Q: The target is a resuscitation-promoting factor core lysozyme-like domain-containing protein from Actinomycetota.

Target sequence: MPPGWQPLGGTFACIRQMESSDNYSEPGGGAYQFLDSTWHSLGQPGTASDAPPWVQDAMAVELQQRSGWSQWTTAPLCGR

Starting nanobody, numbered sequentially: EVQLVESGGGLVQAGGSLRLSCAASGFTVSGKITTWYRQAPGKEREWVAAIARGGNTKYADSVKGRFTISRDNSKNTVYLQMNSLKPEDTAVYYCNVNDRGSSYPDTQYWGQGTQVTVSS

Computed backbone of the complex, before any changes:
Amino acid sequence: MPPGWQPLGGTFACIRQMESSDNYSEPGGGAYQFLDSTWHSLGQPGTASDAPPWVQDAMAVELQQRSGWSQWTTAPLCGR
Amino acid sequence: EVQLVESGGGLVQAGGSLRLSCAASGFTVSGKITTWYRQAPGKEREWVAAIARGGNTKYADSVKGRFTISRDNSKNTVYLQMNSLKPEDTAVYYCNVNDRGSSYPDTQYWGQGTQVTVSS
């Protein structure tokens, strides 16, 4: 686990709240509610809810950079 | 069969109130995200209120303090209480229910809308 890691803020925090009530262990895709197919396309095995919180955050950033905010229907609610 | 039906729209004087209902059949609203959108003539559709999977609510700035979204799981219905209505609130109101984390747009349900008209 990275030293000093803290959960992402801003838009990502808002998405976590809307998707999972900020619960990295939320069944069906963790804090950001990744589909398994999306999770696997990011090079990750299994399901997102089983990954550590800092991995889920890193993959949310990577997904946003790769594919934009449209990957979450909740993003417009969060200013995007 | 799956349905999402809005009701409760109508004509109301400025300053008045309406309560919209979004009733689901064929699926449950519990544990899903429900968002109310509106679209006025010549404008793009915009979100106004949402209730998250866990019950947290969000509001667009234009409706904060005037609109309240709520969910009644026993009736499988989401409501939008609209108070202190303004002519600018005139629009067709749509509800959208999104099953979390699923492939974006394949798990969204939309109603056909209900007209709200606010006279000055």

A: All structures and binding effects here are computed predictions, not laboratory measurements.

Q: The first trial is A50F. What happens when the binder's CDR2 Ala50, resting against target Leu77, grows?

A: It scores below the start, and no reliable pose emerges. A ring probably needs more room than this spot offers.

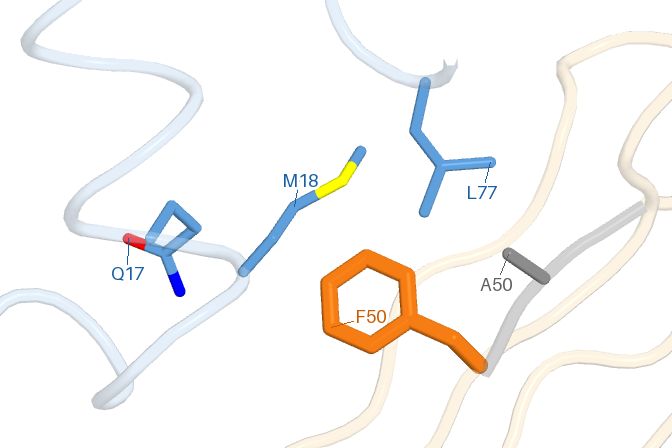
A50F near Gln17, Met18 and Leu77, with the old side chain gray, the new orange and target residues blue. Each close-up shows one of several predicted models, with close polar atoms joined by dashes; the discussion ignores those that don't recur across predictions.

Q: What about I51R+N56L+Q108E? The original residues only graze target Met18, Gln17 and Thr73, respectively.

A: Predicted affinity is essentially unchanged, so the start stays. Binder Leu56 meets Gln17, while Arg51 finds no steady partner. Binder Arg53 trades its Gln33 hydrogen bond for a Glu19 salt bridge, so gains and losses may cancel.

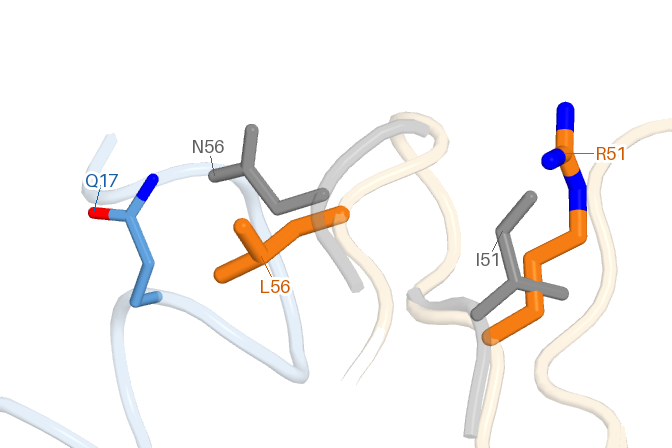
N56L and I51R, with target Gln17.

Q: Next is A52F+K58V+S102Y. Binder Ala52 touches target Met18, Lys58 touches Cys14 and Met18, and Ser102 brushes Leu35.

A: This comes out far behind in the prediction, without a dependable pose. Crowding at Met18 is plausible, but no swap is isolated.

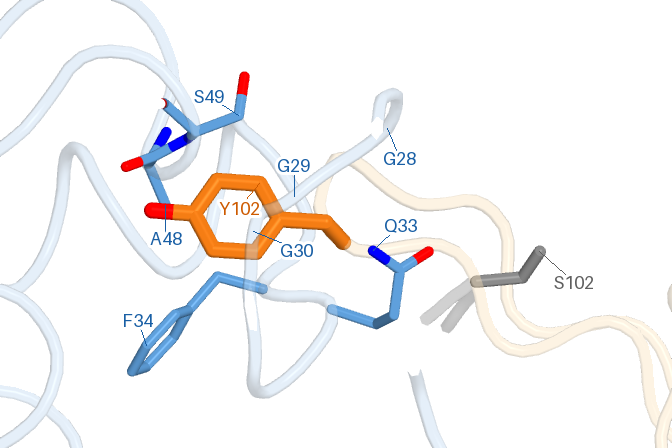
S102Y overlaid on the earlier pose, near target Gly28, Gln33 and Phe34.

Q: And I33L+G54L+Q108H? CDR1 Ile33 lies against target Met18 and Glu19, while Gly54 skims Ser21 and Gln108 skims Thr73.

A: It scores above the start and becomes the current lead. The pose shifts: binder Leu54 settles against Ser20 and Glu26, and Leu33 lightly meets Thr73, Thr74 and Leu77. Binder Asn56 hydrogen-bonds to Gln17's backbone, while Arg100 leaves Gly28, gaining a Glu19 salt bridge and a bond to Gln33's backbone. The new seating may help, though the swaps share the credit.

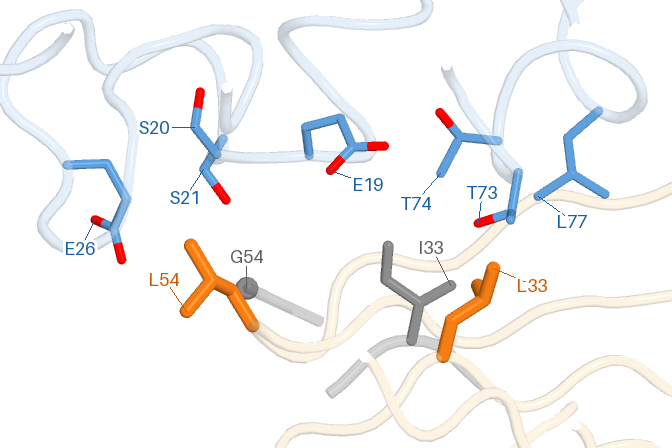
I33L and G54L, with target Ser20, Glu26, Thr73 and Leu77.

Q: How does A52M+R53Y+D106W fare? Binder Ala52 touches Met18, and Asp106 grazes Thr73. Arg53 salt-bridges target Glu26 and hydrogen-bonds to Gln33 and Glu19's backbone.

A: Predicted affinity decreases sharply, and the placement becomes uncertain. Tyrosine cannot replace arginine's charge pairing, and the other swaps add bulk; either could matter.

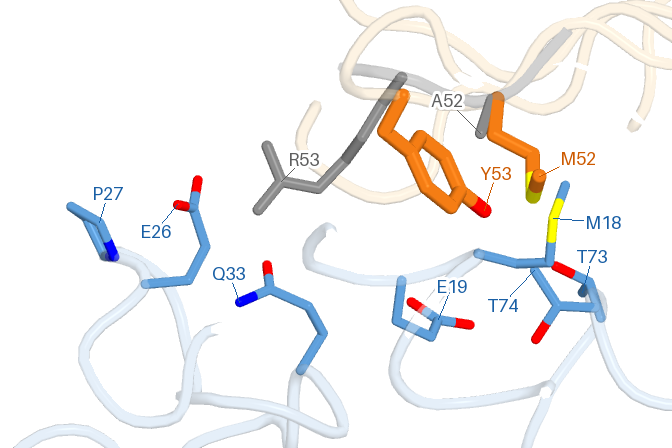
R53Y and A52M overlaid on the earlier pose, near target Met18 and Glu26.

Q: Consider L33M+A52I+R100F. Binder Leu33 skims the Thr73 patch and Ala52 touches Met18. CDR3 Arg100 engages target Glu19, Leu35 and Gln33's backbone.

A: It is far inferior by the score, with no trustworthy pose. Phenylalanine removes arginine's polar bonds, and position 52 is again enlarged, so the cause is ambiguous.

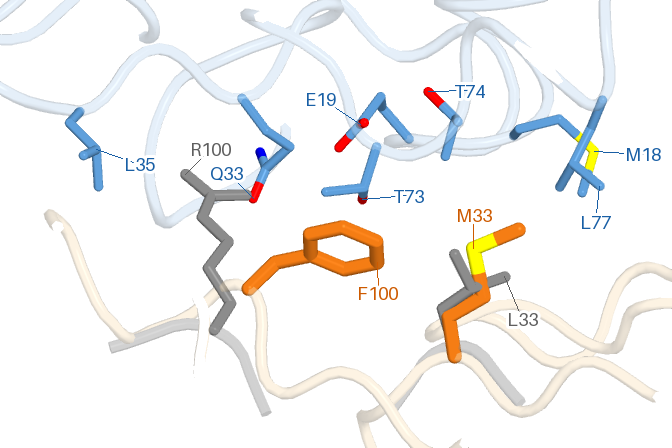
R100F and L33M overlaid on the earlier pose, near target Glu19, Gln33 and Thr73.

Q: What does L54M do alone? The binder's Leu54 sits against target Ser20 and Glu26.

A: It is expected to reduce affinity greatly, and no convincing pose remains. Methionine is hydrophobic too, so leucine's branched shape may be what counts.

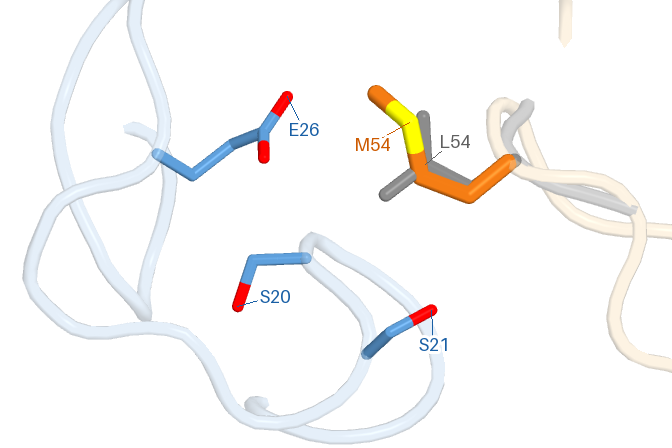
L54M beside target Ser20, Ser21 and Glu26.

Q: And L54A, shortening that same side chain?

A: This also scores far below the current lead, with no settled pose. Alanine probably cannot cover the surface leucine reaches. Yet the start docks with glycine here, so the requirement may belong to the shifted pose.

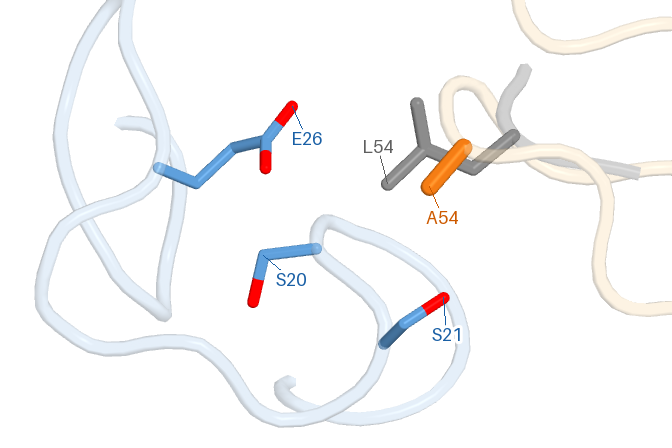
L54A beside target Ser20, Ser21 and Glu26.

Q: Now L33Y+N98Q+S103F. Binder Asn98 contacts target Thr73, Leu33 grazes that patch, and Ser103 brushes Leu35.

A: The prediction puts it far behind and cannot place it reliably. Each swap adds size, which may crowd the interface.

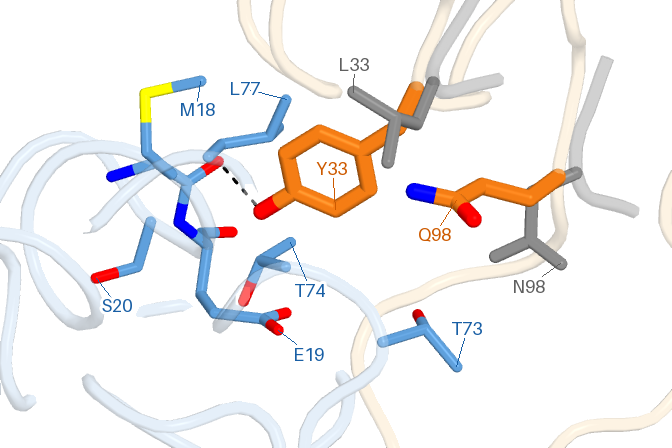
L33Y and N98Q, near target Met18, Thr73 and Thr74.

Q: What about N98V alone, at that CDR3 contact with target Thr73?

A: Predicted affinity increases, making this the current lead. Binder Val98 keeps the contact, although Arg100 loses its Glu19 salt bridge. Compact, nonpolar valine may suit threonine's methyl group, with no amide to strip of water.

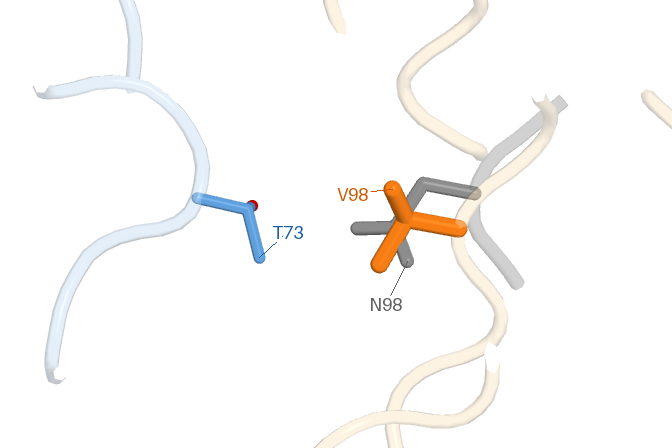
N98V beside target Thr73.

Q: Next comes L54F+R100Q+Y104F. Binder Leu54 touches Ser20, and Tyr104 touches Leu35 and Gln71. Arg100 lies along target Gln33 and Leu35, bonding to the Gln33 and Phe34 backbone.

A: It scores far below the current lead and lacks a credible pose. Replacing Leu54 is suspect given the single swaps, and glutamine may not reach arginine's backbone partners.

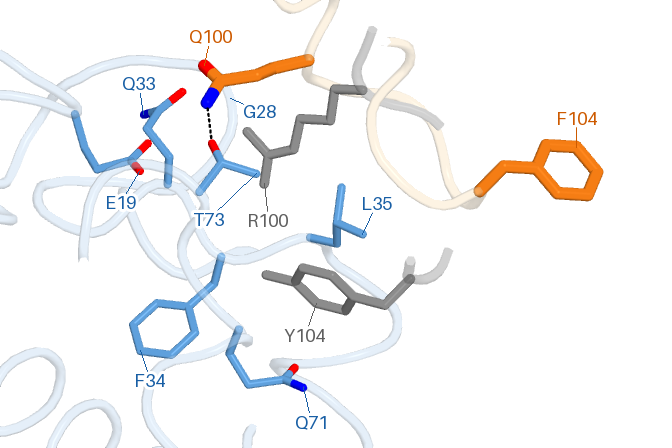
R100Q and Y104F, near target Gln33, Phe34, Leu35 and Gln71.

Q: How does L33M do by itself? Binder Leu33 now rests on target Thr73.

A: It is inferior by the score. Met33 touches both Thr73 and Thr74, but binder Arg53 loses its packing against Glu26. The longer chain may nudge CDR2 out of position.

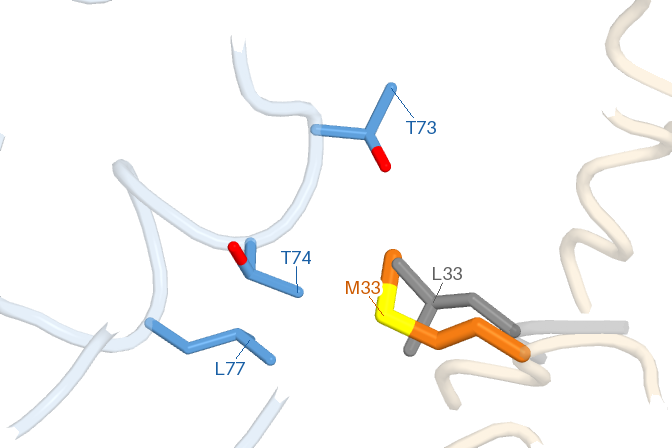
L33M near target Thr73, Thr74 and Leu77.

Q: And L54G+N56G+Y104E? Binder Leu54 touches Ser20, Asn56 bonds to Gln17's backbone, and Tyr104 meets Leu35 and Gln71.

A: Predicted affinity decreases steeply, with no clear pose. Glycines strip side chains from CDR2 and probably loosen it, while glutamate brings charge beside nonpolar Leu35.

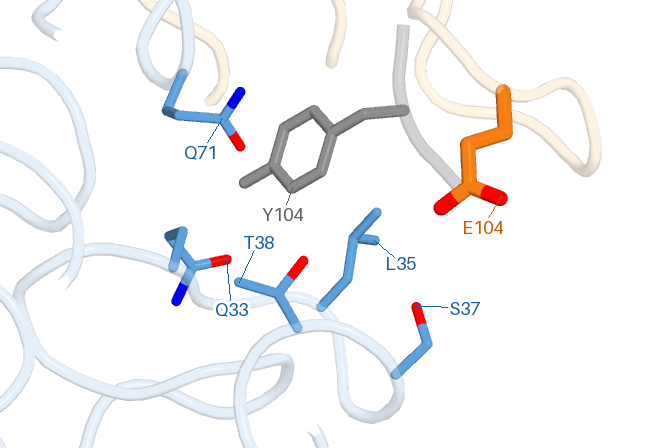
Y104E overlaid on the earlier pose, near target Leu35 and Gln71.

Q: What about G101T+Y104F+D106P in CDR3? Gly101 grazes target Leu35, Tyr104 contacts Leu35 and Gln71, and Asp106 contacts Thr73.

A: This comes out far ahead in the prediction and becomes the current lead. Binder Phe104 lies against Ser70 and Gln71, while Thr101 and Pro106 only brush the target. Replacing glycine and adding proline may stiffen the loop, but no swap can be credited alone.

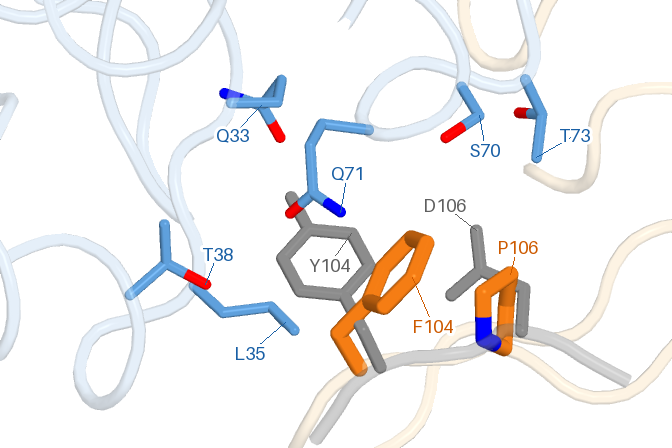
Y104F and D106P, with target Ser70, Gln71 and Thr73.

Q: Then F104L, replacing that ring against target Ser70 and Gln71?

A: It is expected to reduce affinity. Binder Leu104 holds no steady contact, and framework Trp47 loses its bond to Pro76's backbone. Arg100 regaining Glu19 and Pro106 meeting Thr73 do not compensate. An aromatic ring seems to reach this patch better.

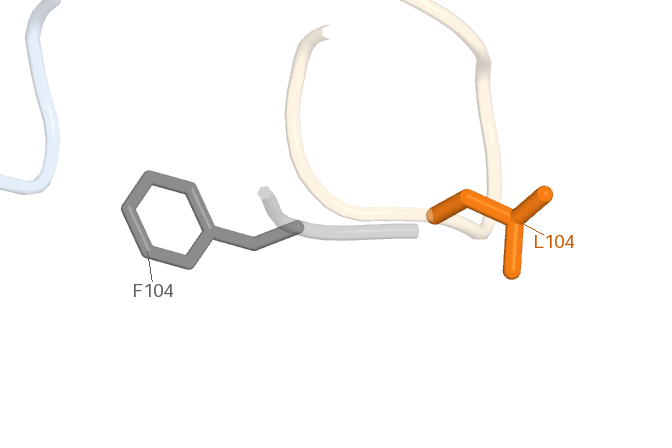
F104L, with the old binder overlaid on the new pose and no target residue close enough to draw.

Q: How about L54N, a polar replacement for the leucine touching target Ser20 and Glu26?

A: It scores far below the current lead. Binder Asn54 and Asn56 hydrogen-bond to Ser21, and Phe104 reaches Leu35. However, Arg53 gives up Glu26 and its Glu19 backbone bond, salt-bridging Glu19 instead. Leucine may help hold that arginine in place.

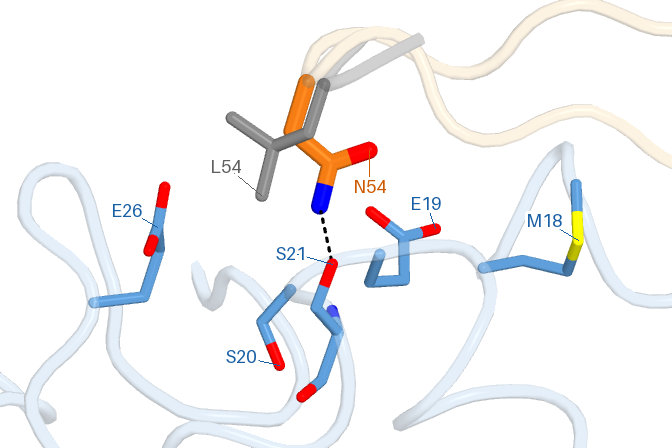
L54N near target Glu19, Ser20, Ser21 and Glu26.

Q: And L33F+S102G+F104N? Binder Leu33 touches Thr73 and Thr74, Ser102's backbone bonds to target Ser37, and Phe104 meets Ser70 and Gln71.

A: The prediction leaves it far behind, with no secure pose. Extra bulk at 33, a looser CDR3 and the missing ring at 104 could all contribute.

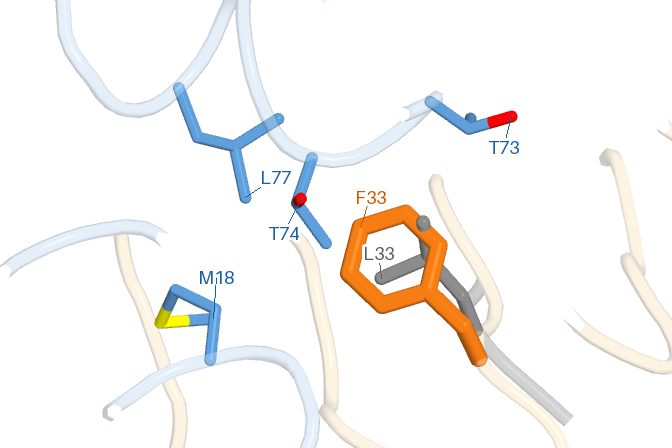
L33F near target Met18, Thr73, Thr74 and Leu77.

Q: What of T35R+R53S+P106I? Binder Thr35 skims Leu77 and Pro106 skims Thr73. Arg53 salt-bridges target Glu26, touches Gln33 and bonds to Glu19's backbone.

A: Predicted affinity decreases greatly, and the docking is unreliable. Serine lacks arginine's reach and charge, though the other swaps may also hurt.

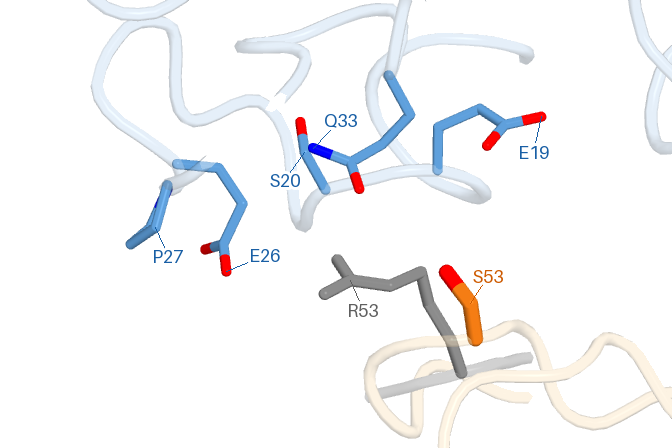
R53S near target Glu19, Glu26 and Gln33.

Q: Which design is best overall?

A: The one carrying I33L+G54L+N98V+G101T+Y104F+D106P+Q108H. It scores far above the start, with a confidently predicted interface.

Final sequence: EVQLVESGGGLVQAGGSLRLSCAASGFTVSGKLTTWYRQAPGKEREWVAAIARLGNTKYADSVKGRFTISRDNSKNTVYLQMNSLKPEDTAVYYCNVVDRTSSFPPTHYWGQGTQVTVSS

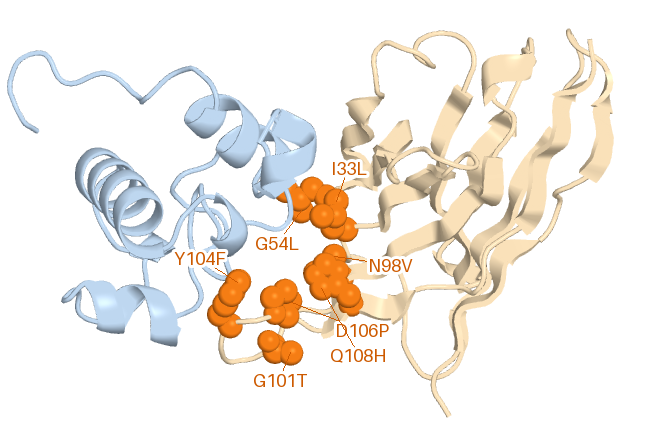
The final complex, target pale blue and binder pale orange, with changed side chains as orange spheres.

Q: What does this target want from a binder?

A: The predictions favor leucine at binder position 54 against target Ser20 and Glu26, leucine at 33 and valine at 98 against Thr73, and an aromatic ring at 104 against Ser70 and Gln71. Small Ala50 and Ala52, flanked by Trp47 and Lys58, cover the target's hydrophobic Leu77 and Met18.

The favored polar contacts are binder Arg53 with Glu26, Arg100 with the Gly28, Gln33 and Phe34 backbone, Asn56 with Gln17's backbone, and Ser102's backbone with Ser37.

The predictions argue against replacing Leu54 or Phe104, enlarging Ala50, or putting methionine at 33. Enlarging Ala52 and removing either arginine also look unfavorable, though those swaps appear only in combinations.